# Shaping a nanobody against a DUF4376 domain

A leucine on one of the target's helices lies within reach of two different nanobody loops, with alanines and glycine around it and a loop of proline, valine and glycine nearby. The target is a DUF4376 domain-containing protein from Sphingomonadaceae. All structures and binding outcomes here come from computation, and none is measured in the laboratory.

Target sequence: MMYLVFGCDPVGDRVLWEEDEVHGNTMSVSLPPDLVTDMLAWNEQMAGAVLATAEATSALARLNSDGANLAKRIAAAVPGGAKVRFLSE

Starting nanobody: QVQLVESGGGLAQAGGSLRLSCAASGRTSSNYASAWFRQPPGKEREFVAAGRWNGDTTYYADSVKGRFTISRDNAKNTVYLQMNSLKPEDTAVYYCAAIIRASSSPLGYYKYWGQGTQVTVSS

Here is the predicted structure of the unmutated complex.
């Protein structure tokens, strides 16, 4: 059982890390390529909202909802199981 | 430790073009993200454009999309805002901002700001 955090990296692509790590360090979790593609596409959109200093809008609410759903997909895809905490914006 | 200096502002006619520059100097030349903001007379500062330089992704406010282009010259540590098809409503003080290192500030992501350059567009 892994404990992971999924969240936006507004300047890079380190969006998934272990709960006991300070920051989004490289990790050895193997995920399906389509899921990784979706995670990075999500980060590009969320990074845009963060960099524009967007505030509570329907677009931000949708991106947070999509991020939470991605966290569920990540948890289901980790061999041996994972709990994934989504860091909303 | 890091200073951002805008240049290239001035007076333009409607339909004209200007190119703003934002030169970074100081202890670091790394630039992870850059943005342009503007403050029209009597109004709050608003977002114009941003560049996310890990993969050269760019973002624009709807009011400037298709008219303005953000870019960078990494060798010169300089970020540009090419402003085409200028309108009187583009009149503002333009500020550049940057994330120079991968440290996230508690006050948002832009730790460094320029002092601004005036752009005036007459009809």
């Amino acid at each position: 059982m892994m404990y992971l955090v999924f969240g936006c990296d507004p300047v890079g692509d380190r969006v998934l890390w272990e709960e006991d790590e300070v920051h989004g360090n490289t990790m050895s979790v193997s995920l399906p390529p389509d899921l990784v593609t979706d995670m990075l596409a999500w980060n590009e959109q969320m990074a845009g909202a963060v960099l524009a200093t967007a505030e509570a809008t329907s677009a931000l609410a949708r991106l947070n909802s999509d991020g939470a759903n991605l966290a569920k997909r990540i948890a289901a895809a980790v061999p041996g199981g994972a709990k994934v905490r989504f860091l909303s914006e | 430790q890091v200073q951002l200096v805008e240049s290239g502002g001035g007076l333009a006619q409607a339909g004209g073009s200007l190119r703003l520059s934002c030169a970074a100097s100081g202890r670091t030349s790394s630039n992870y993200a850059s943005a342009w903001f503007r403050q029209p007379p009597g109004k709050e500062r608003e977002f114009v454009a941003a560049g996310r330089w890990n993969g050269d992704t760019t973002y624009y406010a709807d009011s400037v999309k298709g008219r303005f282009t953000i870019s960078r010259d990494n060798a010169k540590n300089t970020v540009y805002l090419q402003m085409n098809s200028l309108k009187p409503e583009d009149t503002a003080v333009y500020y550049c901002a940057a994330i120079i290192r991968a440290s996230s500030s508690p006050l948002g992501y832009y730790k460094y700001w320029g002092q601004g350059t005036q752009v005036t567009v007459s009809s």

Numbering runs sequentially along each chain, not by an antibody scheme. That leucine is target Leu51. Mutations are always in the binder, and each candidate is built from, and compared with, the best design so far.

## Glycine in place of Ala33, alanine in place of Asn54

Ala33, in CDR1, rests against target Val11, which Asn54 in CDR2 only grazes. Predicted affinity decreases. Ala54 meets target Gly12 and CDR3 gains contacts, but Gly33 hardly reaches the valine. Losing a methyl group there may outweigh the gains.

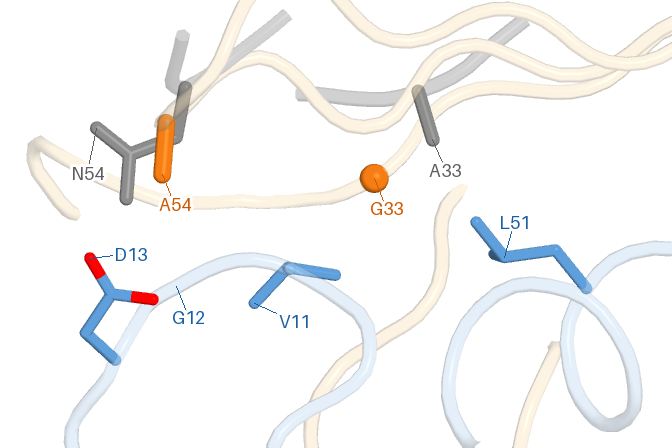
Alanine in place of Asn54 and glycine in place of Ala33 near target Val11 and Gly12, with old side chains gray, new ones orange and target residues blue. Only one of the repeated predictions is pictured each time, with dashes for its possible hydrogen bonds; a bond that most other predictions lack is treated as absent in the text.

## Isoleucine in place of Ala50, leucine in place of Asn54

Ala50, in CDR2, touches target Leu51, while Asn54 brushes target Val11. The pair is predicted to be strongly deleterious, and no reliable binding arrangement emerges. Crowding is plausible, since isoleucine is much bulkier than alanine, but either mutation could be responsible.

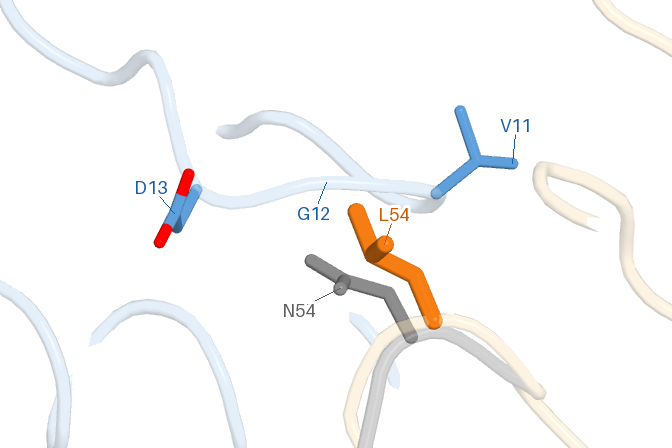
Leucine in place of Asn54, beside target Val11, Gly12 and Asp13.

## Lysine in place of Arg52, glycine in place of Ile99

Arg52, in CDR2, lies against target Pro10 and hydrogen-bonds to the Gly12 backbone. Ile99, in CDR3, skims target Val11 and Leu51. This candidate lowers predicted affinity. Lys52 keeps arginine's contacts and adds a salt bridge to target Glu44, so the contacts offer little explanation. Glycine may loosen CDR3.

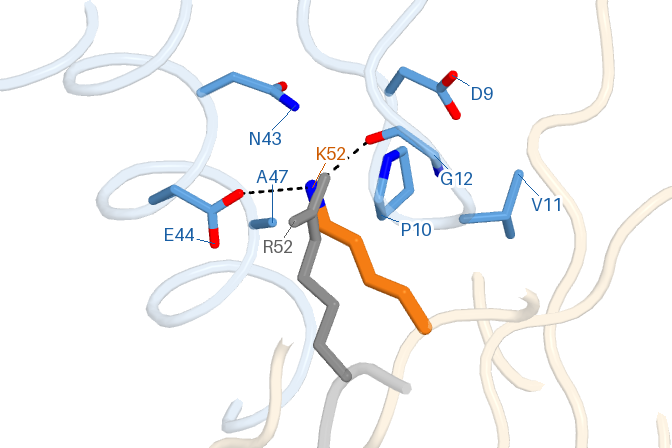
Lysine in place of Arg52, among target Pro10, Gly12 and Glu44.

## Phenylalanine in place of Tyr32, glutamate in place of Tyr59

Tyr32, in CDR1, just reaches target Val11. Tyr59, in CDR2, covers target Ala47, Gly48 and Leu51 and hydrogen-bonds to the Glu44 backbone. The mutations are predicted to be deleterious. Phe32 remains peripheral, while Glu59 retains only target Gly48, and binder Arg101 approaches the like-charged target Arg14. A carboxylate probably suits this nonpolar helix face poorly.

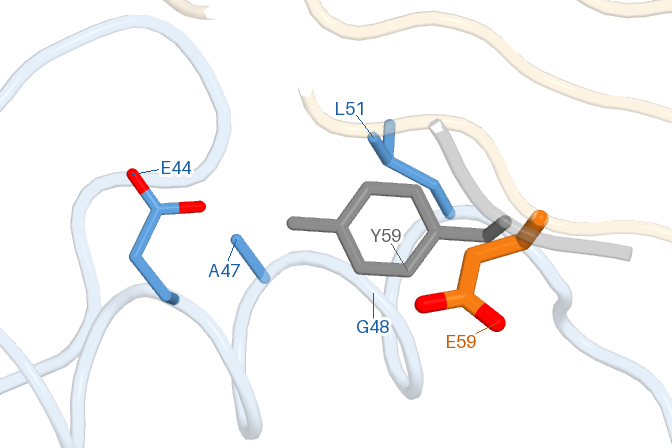
Glutamate in place of Tyr59, by target Glu44, Ala47, Gly48 and Leu51.

## Leucine in place of Tyr59

Here the tyrosine spanning the target helix changes alone. Predicted affinity falls. Leu59 touches target Gly48 and Leu51 but loses Ala47 and the backbone hydrogen bond. Hydrophobicity alone seems insufficient without the ring's reach and its hydroxyl.

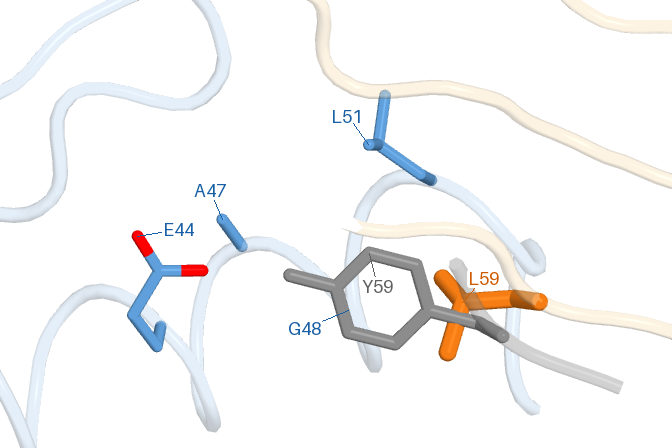
Leucine in place of Tyr59, facing target Gly48 and Leu51.

## Alanine in place of Tyr59, lysine in place of Ile99

Tyr59 lies along the target helix, and Ile99 lightly touches target Val11 and Leu51. Predicted affinity decreases sharply, leaving no dependable model of the complex. Removing the ring and putting a charge near nonpolar residues could both contribute.

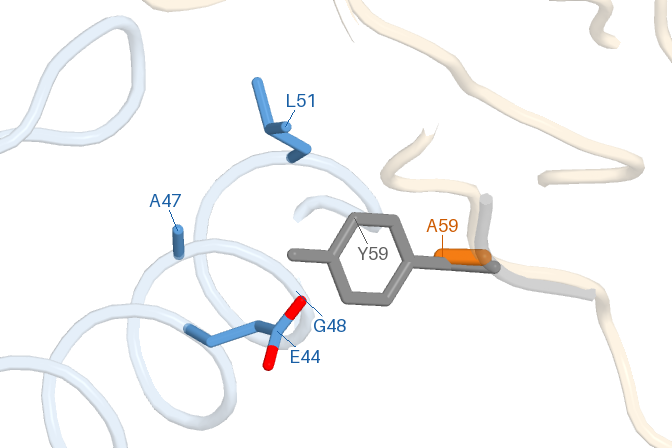
Alanine in place of Tyr59, near target Ala47, Gly48 and Leu51.

## Asparagine in place of Arg52, glutamine in place of Tyr110

Arg52 holds the target loop at Pro10 and Gly12. Tyr110, in CDR3, contacts target Leu51 and Thr53 and hydrogen-bonds to the leucine's backbone. The combination is predicted to be highly deleterious, and its placement is uncertain. Shorter amides may be unable to maintain either attachment.

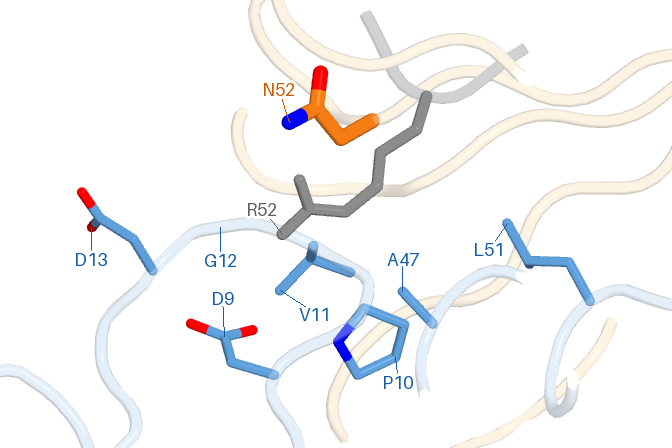
Asparagine in place of Arg52, near target Pro10, Val11 and Gly12.

## Phenylalanine in place of Arg52, leucine in place of Tyr59

Both original residues hydrogen-bond to the target backbone, Arg52 at Gly12 and Tyr59 at Glu44. A large drop in predicted affinity follows, with no convincing docked position. Neither new side chain can donate a hydrogen bond. Leu59 alone costs less, suggesting that Phe52 adds to the damage.

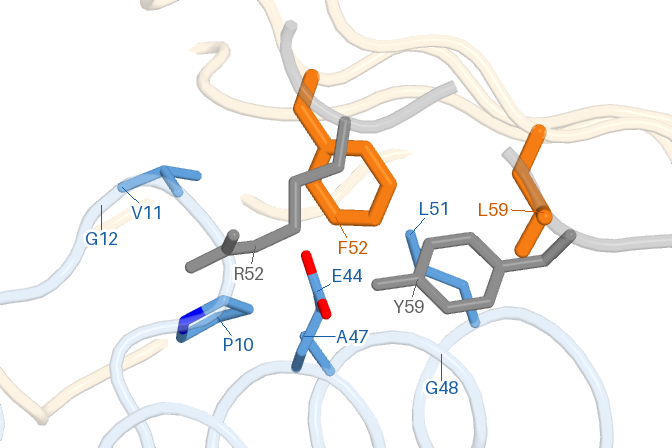
Phenylalanine in place of Arg52 and leucine in place of Tyr59, with target Pro10, Gly12, Glu44 and Leu51.

## Tyrosine in place of Arg52, phenylalanine in place of Tyr59

Arg52 engages the target loop and Tyr59 the helix. This pairing is predicted to be deleterious. The nanobody sits differently: Tyr52 hydrogen-bonds to target Asp9 and the Asp13 backbone, while Phe59 leaves the helix for target Val11 and Gly12. The new contacts apparently do not repay those surrendered.

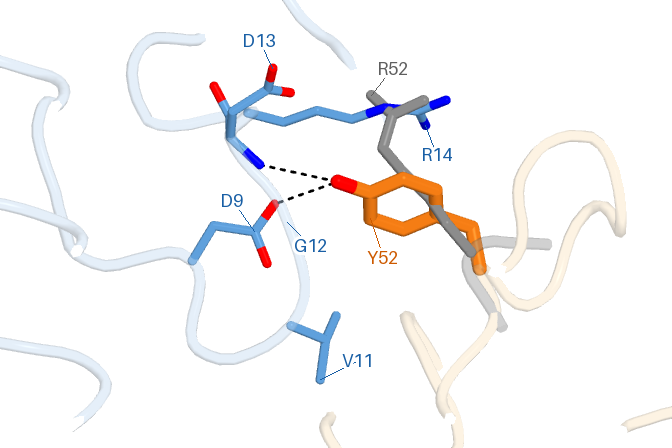
Tyrosine in place of Arg52, beside target Asp9, Val11, Asp13 and Arg14.

## Proline in place of Arg52, serine in place of Tyr109

Arg52 contacts target Pro10 and Gly12, whereas Tyr109, in CDR3, has no consistent partner. Predicted affinity decreases steeply, and the complex cannot be modelled reliably. Proline donates no hydrogen bond and may distort CDR2, though serine could also matter.

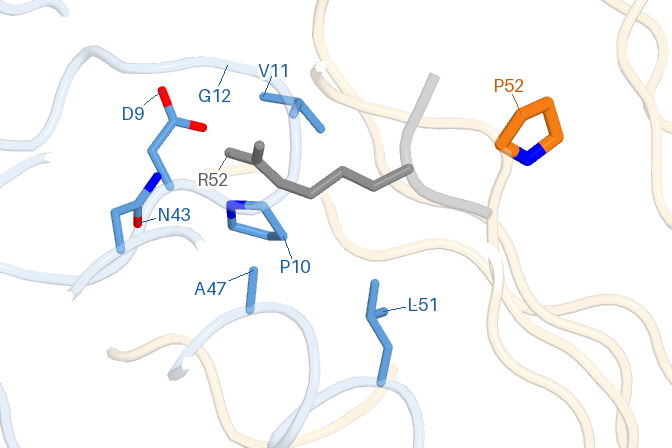
Proline in place of Arg52, near target Pro10 and Gly12.

## Valine in place of Ile99, tyrosine in place of Ser103

Ile99 skims target Val11 and Leu51, and Ser103, also in CDR3, makes no lasting contact. The mutations are predicted to be beneficial, and both carry forward. Val99 still touches only lightly, but Tyr103 meets target Trp17 and His23, and binder Tyr109 gains a hydrogen bond to target Glu89. Added aromatic contact is a plausible reason, although valine's share is unknown.

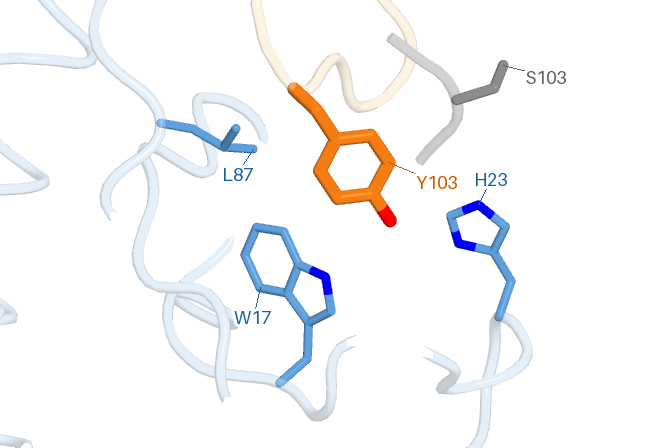
Tyrosine in place of Ser103, with target Trp17, His23 and Leu87.

## Histidine in place of Arg52, threonine in place of Ser104

In the best design so far, Arg52 also touches target Val11 and forms salt bridges with Asp13 and Glu44. Ser104, in CDR3, has no regular partner. This candidate is predicted to be severely deleterious, with no trustworthy placement. Histidine, shorter and mostly uncharged, probably cannot sustain arginine's network.

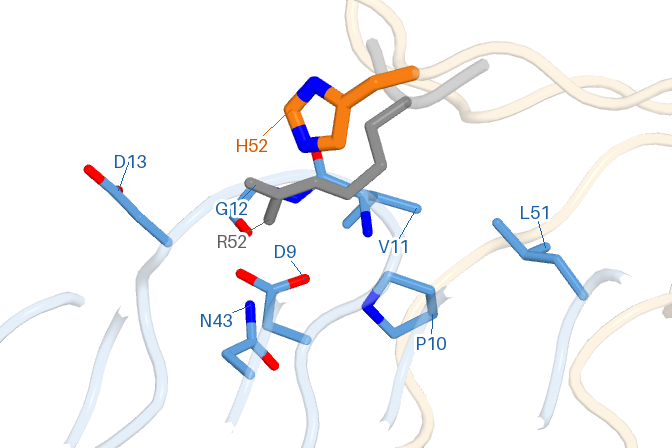
Histidine in place of Arg52, near target Pro10, Gly12 and Asp13.

## Lysine in place of Arg52, serine in place of Tyr103

Arg52 pairs with target Asp13 and Glu44, while Tyr103 leans on target Trp17 and His23. Predicted affinity declines. Lys52 keeps the hydrogen bond to target Gly12 but neither salt bridge, Ser103 loses the ring's contacts, and binder Trp53 loses a backbone hydrogen bond to target Val11. Any of these losses may contribute.

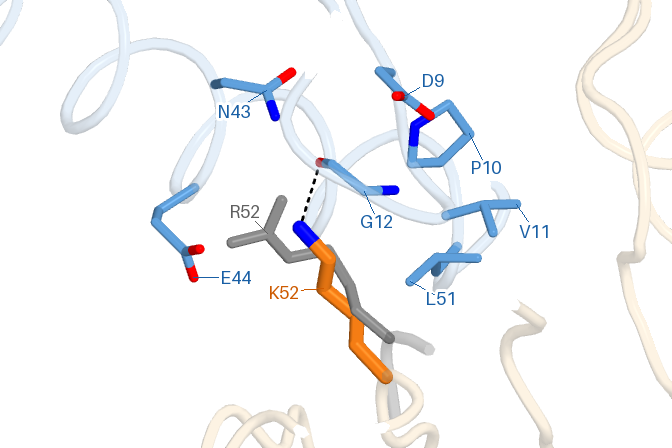
Lysine in place of Arg52, by target Pro10, Val11, Gly12 and Glu44.

## Leucine in place of Pro106

Pro106, in CDR3, grazes target Glu89. The mutation is predicted to be roughly neutral and is not kept. Leu106 finds no steady partner. Binder Tyr103 gains a hydrogen bond to the target His23 backbone, perhaps offsetting lost contacts with target Trp17 and Ala47.

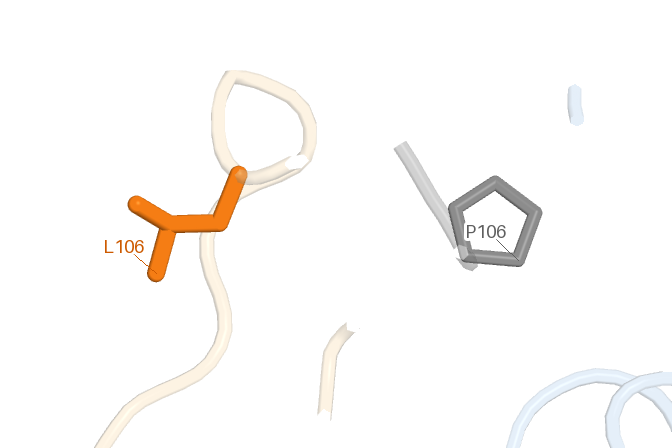
Leucine in place of Pro106, with no target residue close enough to draw.

## Valine in place of Gly55, tyrosine in place of Ser104

Neither Gly55, in CDR2, nor Ser104 touches the target consistently. Predicted affinity increases, and both mutations are retained. Val55 settles against target Gly12, while Tyr104 only brushes target Glu89. Binder Arg52 gains hydrogen bonds to the target Asp9 and Pro10 backbones, although some contacts with Val11 and Ala47 disappear. A closer fit around the loop may explain the gain, but neither mutation is tested alone.

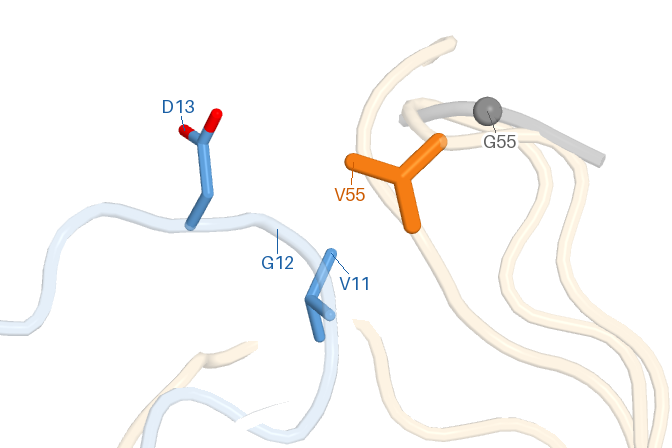
Valine in place of Gly55, beside target Val11, Gly12 and Asp13.

## Leucine in place of Arg52, glycine in place of Tyr103

Arg52 now hydrogen-bonds to the backbone of target Asp9, Pro10 and Gly12 and touches Ala47 and Leu51. Tyr103 has no persistent contact in this model. The pair is predicted to be strongly deleterious, and no credible complex forms. Leucine cannot supply those hydrogen bonds, and glycine may make CDR3 more flexible.

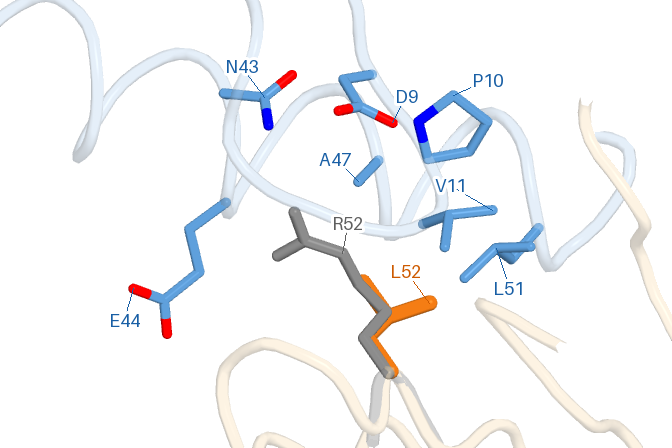
Leucine in place of Arg52, among target Asp9, Pro10, Ala47 and Leu51.

## Methionine in place of Ala50, phenylalanine in place of Arg101

Ala50 sits against target Leu51, and Arg101, in CDR3, just reaches target Val11. Predicted affinity drops substantially. Met50 still touches the leucine, and Phe101 finds no stable partner. Despite gains elsewhere, binder Ala33 and Phe47 lose target Leu51, and binder Thr57 loses target Glu44. The longer side chain may push its neighbors off the helix.

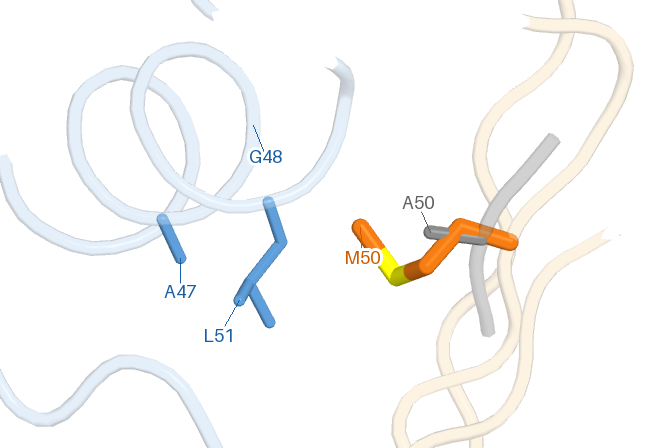
Methionine in place of Ala50, facing target Ala47, Gly48 and Leu51.

## Methionine in place of Lys111

Lys111, in CDR3, has no sustained target contact. This mutation is predicted to be beneficial and joins the best design so far. Met111 rests on target Thr53, binder Phe37 gains target Ala52, and binder Val99 gains target Pro10 and Leu51. Other contacts with the leucine disappear, including the hydrogen bond from binder Tyr110. An uncharged, flexible side chain probably fits better at the helix end.

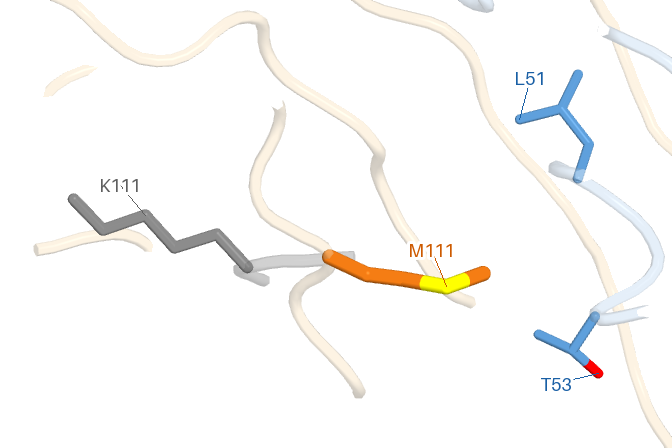
Methionine in place of Lys111, near target Leu51 and Thr53.

## Leucine in place of Ala50

Ala50 presents just a methyl group to target Leu51. Predicted affinity decreases greatly. Leu50 touches target Ala47 as well as Leu51, and CDR3 gains contacts, but binder Ala33 loses the leucine and binder Phe37 loses target Ala52 and Thr53. This isolated mutation suggests that bulk disrupts the fit, consistent with the isoleucine and methionine candidates.

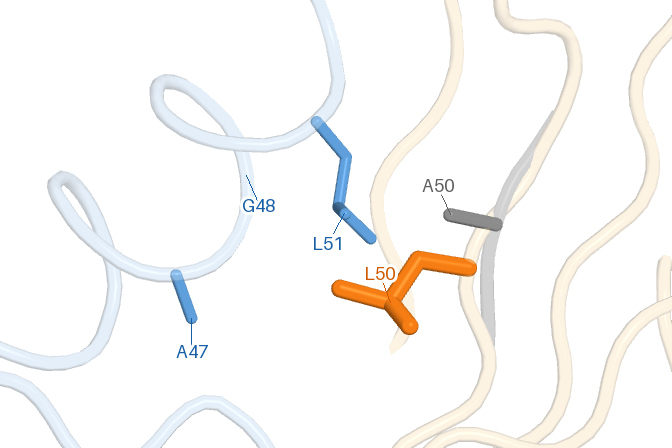
Leucine in place of Ala50, against target Ala47 and Leu51.

## What the predictions favor

The best design overall carries Val55, Val99, Tyr103, Tyr104 and Met111. Its predicted binding is far stronger than the starting nanobody's, and its interface is modelled with confidence.

Final nanobody: QVQLVESGGGLAQAGGSLRLSCAASGRTSSNYASAWFRQPPGKEREFVAAGRWNVDTTYYADSVKGRFTISRDNAKNTVYLQMNSLKPEDTAVYYCAAVIRAYYSPLGYYMYWGQGTQVTVSS

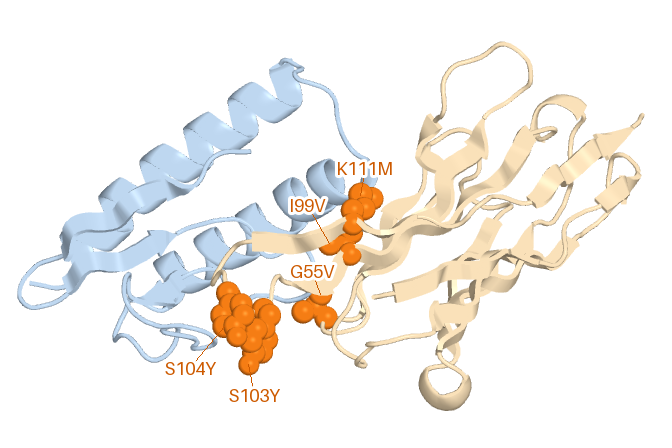
The final complex, with target pale blue, binder pale orange and side chains that differ from the start as orange spheres.

The predictions favor a small side chain at binder position 50 against target Leu51, and tyrosine at 59 to cover the helix and hydrogen-bond to its backbone. At 52 they favor arginine, which reaches the backbone of the target's Asp9 to Gly12 loop, although every replacement there comes with a second mutation.

Around this core, nonpolar side chains suit binder positions 55, 99 and 111, beside target Gly12, Pro10 and Thr53 respectively. CDR3 extends the final interface, with Tyr103 at target His23, Leu107 near target Trp17, and Arg101 and Tyr109 paired with target Asp9 and Glu89. The changes to avoid, by these predictions, are bulk at 50, a shorter or charged side chain at 59, and above all an uncharged residue at 52.